The target is the SH2 domain of the tyrosine protein kinase src-1 from Caenorhabditis elegans.

Target sequence: WYAGKIPRNRAERLVLSSHLPKGTFLIREREADTREFALTIRDTDDQRNGGTVKHYKIKRLDHDQGYFITTRRTFRSLQELVRYYSDVPDGLCCQLTFPA

Starting nanobody (VHH), numbered sequentially rather than by an antibody scheme: EVQLVESGGGVVQPGGSLRLSCAASGFTFSRHDMSWVRQAPGKGPEWVSSISGYDGTKLYADSVKGRFTISRDNSKNTLYLQMNSLRPEDTALYYCARDLIMREDGPINVSSQGTLVTVSS

Predicted complex (target, then binder):
Amino acid sequence: WYAGKIPRNRAERLVLSSHLPKGTFLIREREADTREFALTIRDTDDQRNGGTVKHYKIKRLDHDQGYFITTRRTFRSLQELVRYYSDVPDGLCCQLTFPA
Amino acid sequence: EVQLVESGGGVVQPGGSLRLSCAASGFTFSRHDMSWVRQAPGKGPEWVSSISGYDGTKLYADSVKGRFTISRDNSKNTLYLQMNSLRPEDTALYYCARDLIMREDGPINVSSQGTLVTVSS
């Protein structure tokens, strides 16, 4: 699921590949800030912009002590973040289901 | 109906202090994370600080660490931001938000008018 440093539009194409399910996801390095990450998720329920993809900012805790998308739940690693949101959406558009 | 009403903004000199308040209603305040977000003129929204509803953990943006203190009083359903050593770059419209989720390009989930803080010499 880790795509490294790729443009947002390439991340969208990867998660929107044919035959992939809702909740197909990847994590990428943000282009504007090399120390932050983004979570890109395929979401088929949002028809508002014609897009079916959501992009969440993954913030880092000080001294590389972890990561978070919401302040109520922090993770020591990206692997723990992925595991958690694979079991419960907890404010995301859906659960993470399939690595792109 | 969820309602958040900010107050306490004003005009202060650099080095001054202000305390912002956010009165909450329409939900169980103690069970939710609360955040401060600010928007300077002509700029996008910037996360400032958050306090967890689970364990009271406080997080701050690097630009405000050591100067700002977030707190909450669950008996009064009120969120606070104590701002010390204010700088001109802290000038912004300040909002509180419930259960803020950080999106890369999506709108922030703010439904209030905010309170204006102006720091000028």

All structures and outcomes here come from computational predictions of the interface, not from measurements.

The first variant combined S52H and E104D. Binder S52 only grazed target T71 and R72, while E104 formed salt bridges with target R8, R28 and R30 and lay against H55, sharing a backbone hydrogen bond with it. Swapping in the pair left the nanobody a weaker predicted binder than the starting design. No reliable pose emerged. Aspartate keeps the charge but may be too short to reach those arginines, though the histidine could also be responsible.

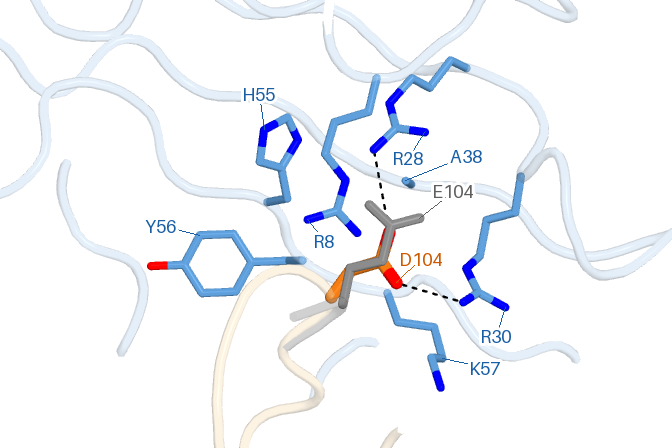
Binder E104D, with the old side chain in gray, the new one in orange, and target residues including R8, R28, R30 and H55 in blue. Only one of the repeated predictions is pictured each time, with dashes for its possible hydrogen bonds; the description keeps to bonds found in a majority of the models.

Next came D99N with M102L. Binder D99 had a salt bridge to target R72, and M102 rested on target K59 and F68 while pairing backbones with K57. For predicted binding, the combination was inconsequential, and the starting design stayed. N99 lost the salt bridge, whereas L102 kept methionine's contacts and added packing and a backbone hydrogen bond with target I69. A loss and a gain may have cancelled.

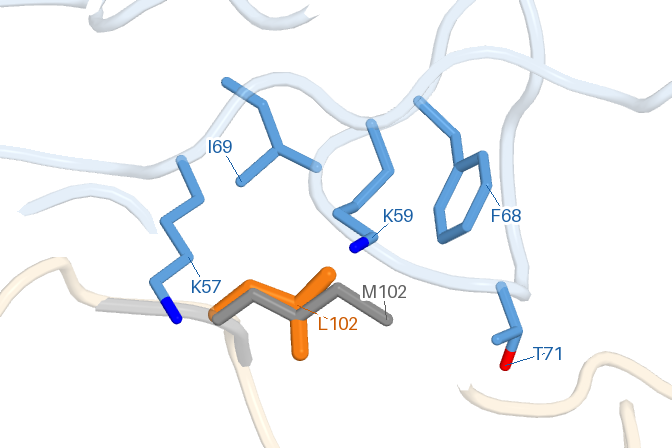
Binder M102L beside target K57, K59, F68 and I69.

M102L was then paired with L59D, which replaced a binder leucine lying against target L61, F68 and T71. The bottom line was poorer predicted binding than the starting design, without a dependable pose. Since M102L had been tolerated alongside D99N, the likelier cause was putting a charge against a largely hydrophobic patch.

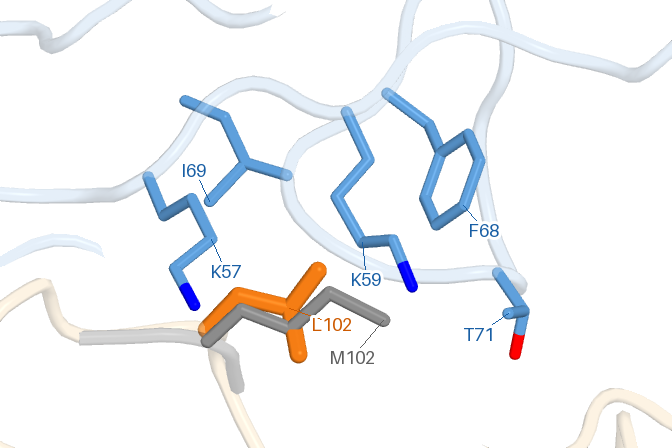
The binder's M102L site, with target K59, F68, I69 and T71.

S50P and S52N changed binder S50, which sat against target T71, and S52, which brushed T71 and R72. This variant showed poorer modelled binding than the starting design and could not be placed with confidence. Proline may have distorted the binder's strand, or asparagine may have crowded the target loop.

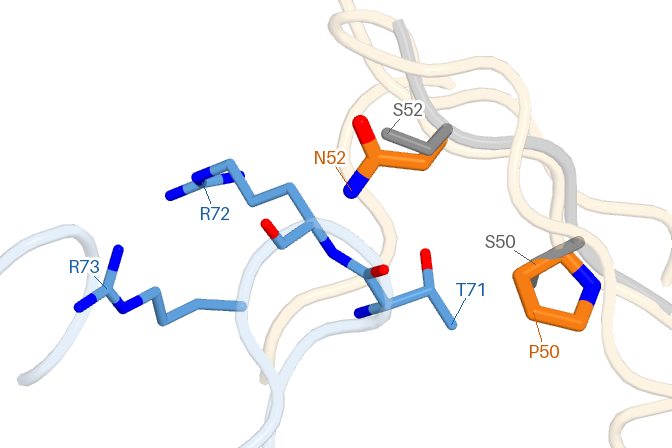
Binder S50P and S52N, laid onto the earlier design's pose near target T71, R72 and R73.

Y54L and M102F were evaluated together. Binder Y54 had only skimmed target R72, and M102 still lay on target K59 and F68. The variant was predicted to bind more strongly than the starting design, and both mutations were carried forward. L54 settled against target R72. F102 kept methionine's contacts, reached target T71 and added a backbone hydrogen bond to I69. Elsewhere, binder L59 traded target F68 for T74, and binder D33 lost its hydrogen bond to target T71. The aromatic ring plausibly filled its site better, but either mutation could have supplied the gain.

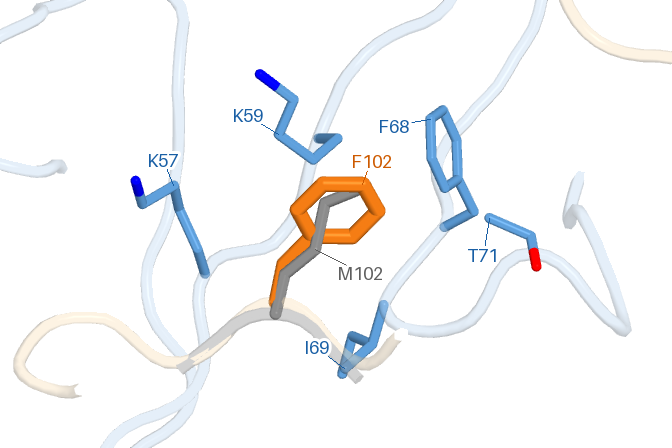
Binder M102F among target K57, K59, F68, I69 and T71.

S52F and F102S exchanged the binder's lightly contacting serine near target T71 and R72, and its ring on target K59, F68 and T71. Swapping them in left a far weaker predicted binder than the best design so far, with no trustworthy pose. Serine offers little of the ring's nonpolar surface, and phenylalanine may not have fitted at 52.

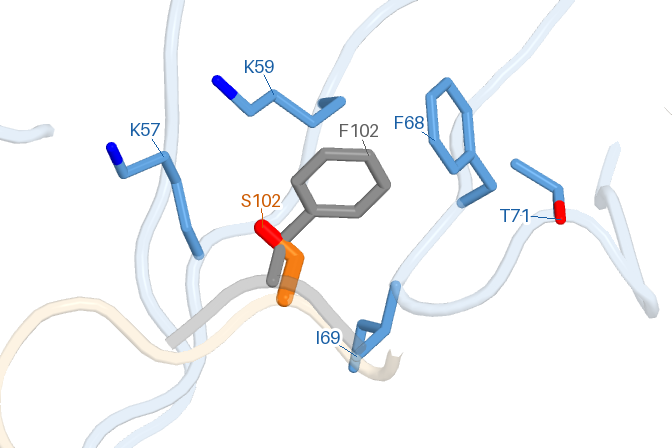
Binder F102S facing target K59, F68 and T71.

S52L and G53A enlarged neighbouring binder residues that both lightly touched target R72. For computed binding, the pair was very harmful relative to the best design so far. With no reliable pose, the cause was uncertain, but this turn may need small residues or a backbone shape that glycine adopts most easily.

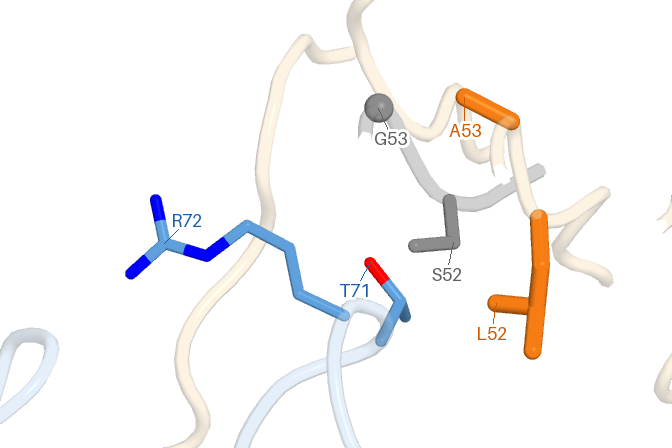
Binder S52L and G53A next to target T71 and R72.

I101Y came with D105Q. Binder I101 was nestled against target Y56, I69 and T70, and D105 made a salt bridge with target R8. The verdict was much poorer predicted binding than the best design so far, and no settled pose. Tyrosine may have been too large for isoleucine's site, while glutamine gave up a charge suited to the arginine.

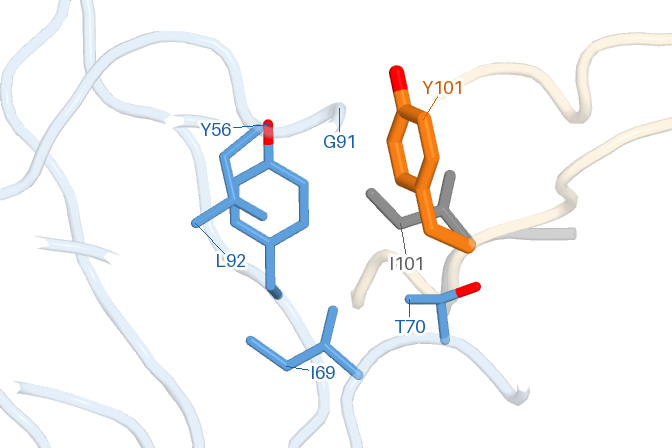
Binder I101Y with target Y56, I69, T70 and G91.

S52H returned alongside L54Y, which restored the original tyrosine. Binder S52 was grazing target T71 and R72, and L54 was leaning on R72. The variant showed far poorer modelled binding than the best design so far and had no convincing placement. Crowding at 52 and loss of the leucine's packing were both plausible.

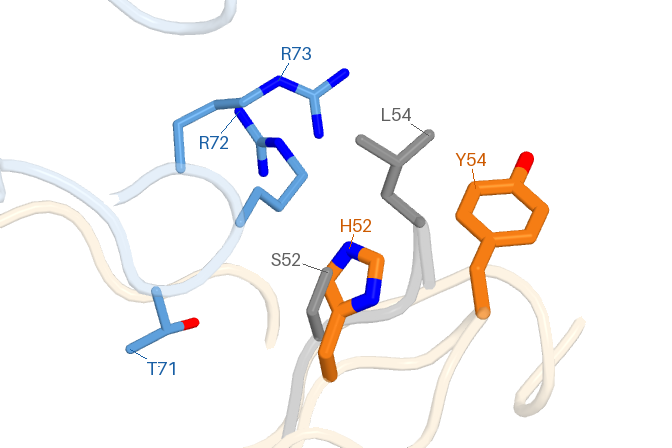
Binder S52H and L54Y near target T71, R72 and R73.

R31Q and L100S were evaluated next. Binder R31 made only glancing contact with target R72, as did L100 with target T70 and T71. This nanobody was predicted to bind much more weakly than the best design so far, and its pose was uncertain. Such light contacts did not explain so large a drop.

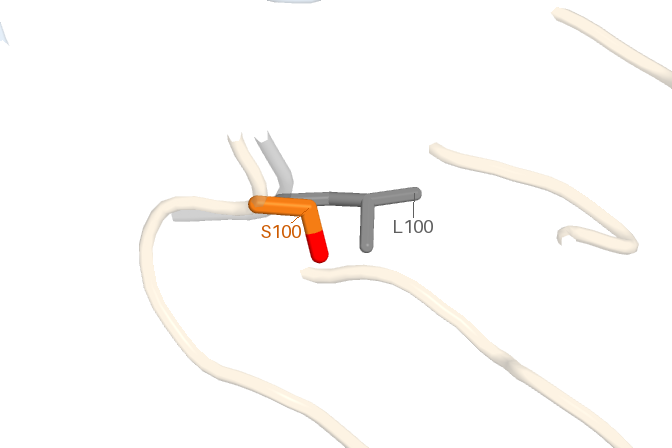
Binder L100S, with no target residue close enough to be drawn.

R103Y and N109E replaced a binder arginine lying on target Y56 and an asparagine with no consistent target contact. Swapping them in gave a stronger predicted binder than the best design so far, and both were kept. Y103 still lay on target Y56, and E109 made no lasting contact. Binder L59 regained target F68, and binder E104 added packing against target R30. An aromatic partner may suit Y56, and a lower positive charge may suit this arginine-rich surface, but the two mutations were never separated.

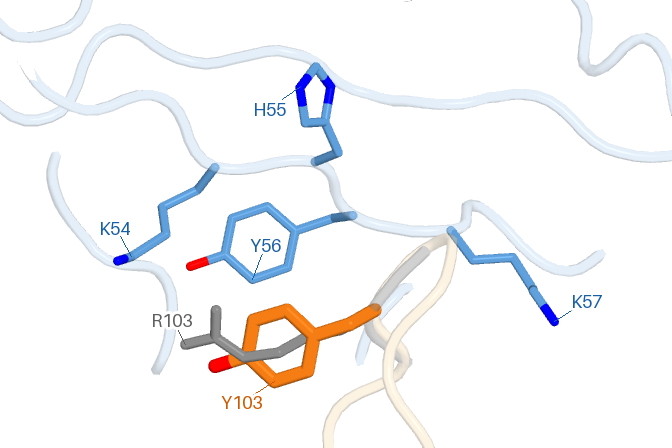
Binder R103Y alongside target H55, Y56 and K57.

G53E and F102Q altered the binder glycine at the edge of target R72 and the ring covering target K59, F68 and T71. For predicted binding, this was very harmful compared with the best design so far. E53 gained a salt bridge to target R72, but binder D33 lost its own, and binder S52 lost its hydrogen bond to that residue's backbone. Q102 retained only the backbone bond to target K57. The new charge pair apparently just displaced another, leaving little to offset the lost packing.

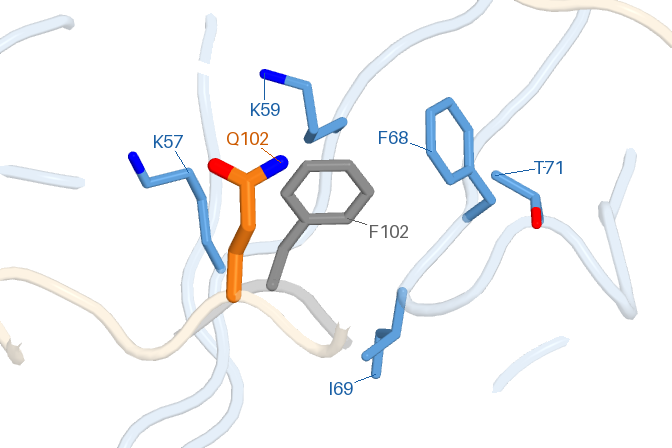
Binder F102Q opposite target K57, K59, F68 and T71.

G53F was tried with I101Y. Binder G53 was barely in reach of target R72, while I101 sat against target Y56, T70 and G91. The bottom line was far poorer computed binding than the best design so far. No dependable pose was found, as in the earlier I101Y variant, which suggested limited room at 101, although bulk at 53 could also have mattered.

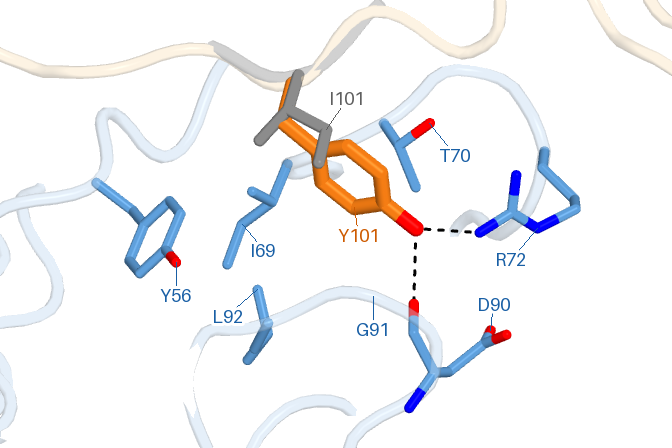
Binder I101Y amid target Y56, T70, R72 and G91.

S52D and D99N followed. By now binder S52 lay against target R72 and hydrogen-bonded to its backbone, while D99 had no steady partner. The variant showed much poorer predicted binding than the best design so far. Both new residues merely brushed target R72, and binder L54 lost its packing there. Aspartate probably could not replace serine's hydroxyl as a hydrogen bond donor, despite the attractive charge nearby.

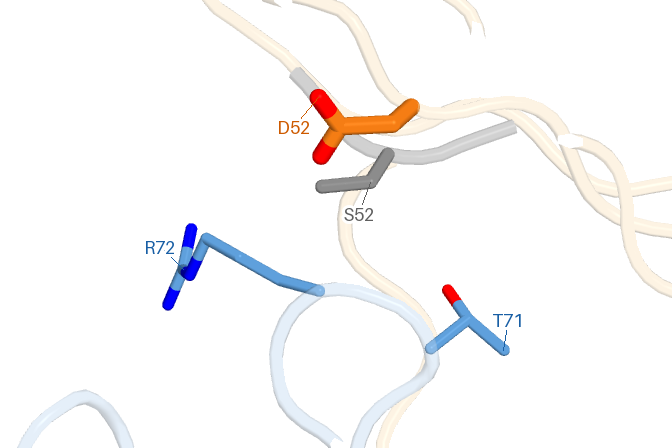
Binder S52D beside target T71 and R72.

L100T and G106K were evaluated together. Binder L100 only skimmed target T70 and T71, and G106 had no regular contact. This variant was predicted to bind more strongly than the best design so far, so both mutations were carried forward. T100 packed against target T71 and formed a backbone hydrogen bond with it, while K106 found no steady partner. Binder W47 gained target L61, and binder D105 exchanged its salt bridge with target R8 for packing on H55. The smaller threonine may have let the backbones approach, though a contribution from K106 could not be excluded.

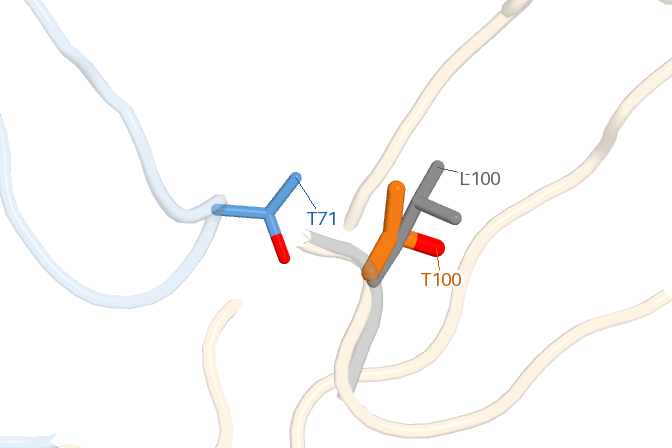
Binder L100T next to target T71.

S50R and F102W enlarged binder S50, which rested on target T71, and F102, which covered target K59, F68 and T71. Swapping them in left a far weaker predicted binder than the best design so far, with no reliable pose. Either side chain could have overfilled the space around T71, and the arginine also brought positive charge toward a basic surface.

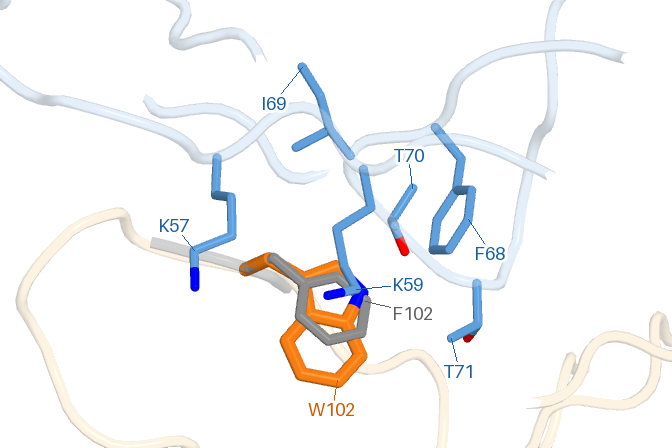
Binder F102W with target K59, F68, T70 and T71.

L54T was paired with E104K. Binder L54 lay on target R72 and R73, and E104 still bridged target R8, R28 and R30. For modelled binding, the pair was very harmful relative to the best design so far. The pose was uncertain, but repulsion between lysine and the arginine cluster was the natural suspect, perhaps compounded by reduced packing at 54.

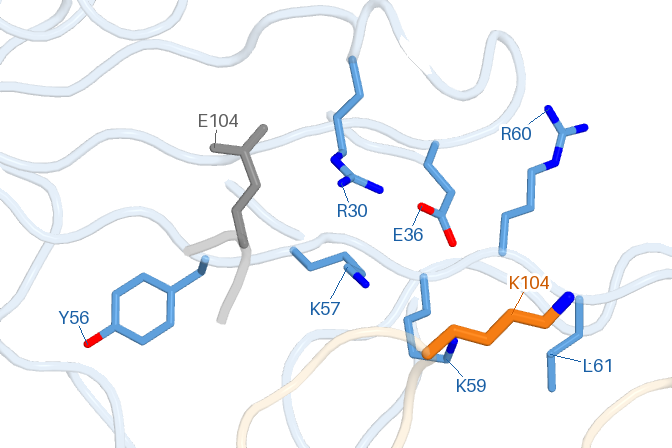
Binder E104K, laid onto the earlier design's pose, with target R30, E36, Y56 and K57.

S52I and F102M replaced the binder serine bonded to the backbone of target R72 and returned the ring on target K59, F68 and T71 to methionine. The verdict was far poorer predicted binding than the best design so far. M102 kept the backbone bonds and packed broadly, but I52 made only glancing contacts, and binder R31 and D33 lost a hydrogen bond and a salt bridge, respectively, to target R72. That pointed toward disruption around R72, without clearing the methionine.

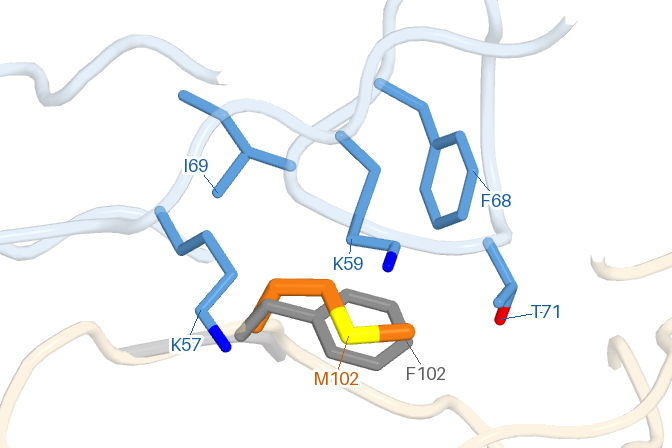
Binder F102M near target K57, K59, F68 and I69.

D99Y and I101A changed a binder aspartate that grazed target R72 and the isoleucine seated on target Y56, T70 and G91. The variant showed much poorer computed binding than the best design so far. Y99 lay against target T70, R72 and G91, but A101 hardly reached its neighbours, and binder R31 and S52 lost their hydrogen bonds to target R72. The tyrosine seemingly could not make up for the missing isoleucine and may itself have disturbed R72.

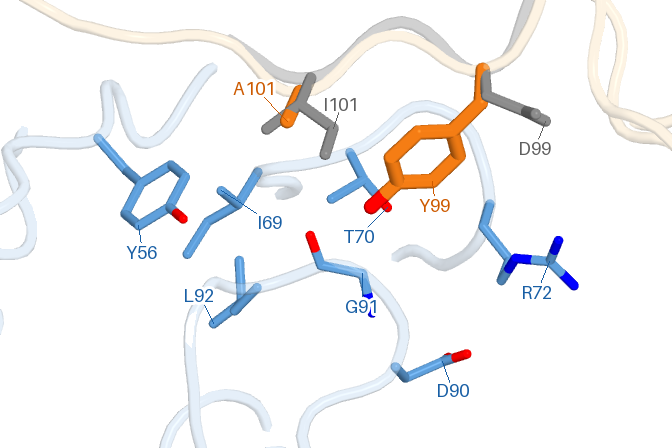
Binder D99Y and I101A among target Y56, T70, R72 and G91.

The best design overall carried Y54L, L100T, M102F, R103Y, G106K and N109E. It had a confidently modelled interface and was predicted to bind far better than the starting nanobody.

Final sequence: EVQLVESGGGVVQPGGSLRLSCAASGFTFSRHDMSWVRQAPGKGPEWVSSISGLDGTKLYADSVKGRFTISRDNSKNTLYLQMNSLRPEDTALYYCARDTIFYEDKPIEVSSQGTLVTVSS

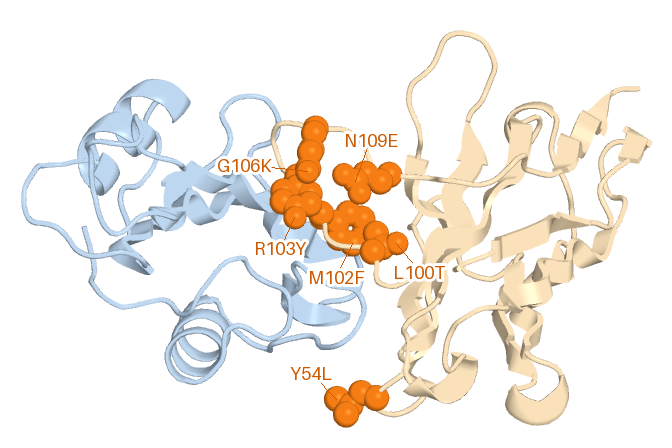
The whole final complex, with the target in pale blue, the binder in pale orange, and side chains that differ from the start as orange spheres.

For this target, the predictions favor a binder loop at 100 to 104 that pairs its backbone with target H55, K57, I69 and T71. Because mutations always came in pairs, the side-chain preferences are inferences. On the binder, they point to threonine at 100, a medium-sized hydrophobe such as isoleucine at 101, phenylalanine at 102 against target K59 and F68, tyrosine at 103 on target Y56, and glutamate at 104 for target R8, R28 and R30.

They also favor a close fit around target T71 and R72, with binder D33 supplying negative charge, S50, S52 and G53 staying small, and L54 providing packing. Binder W47 and L59 add nonpolar cover around target F68. The changes to avoid are replacing binder S52, since every variant that did so fared worse, shortening E104 or reversing its charge, putting polar residues at 59 or 102, and making 101 much larger or smaller.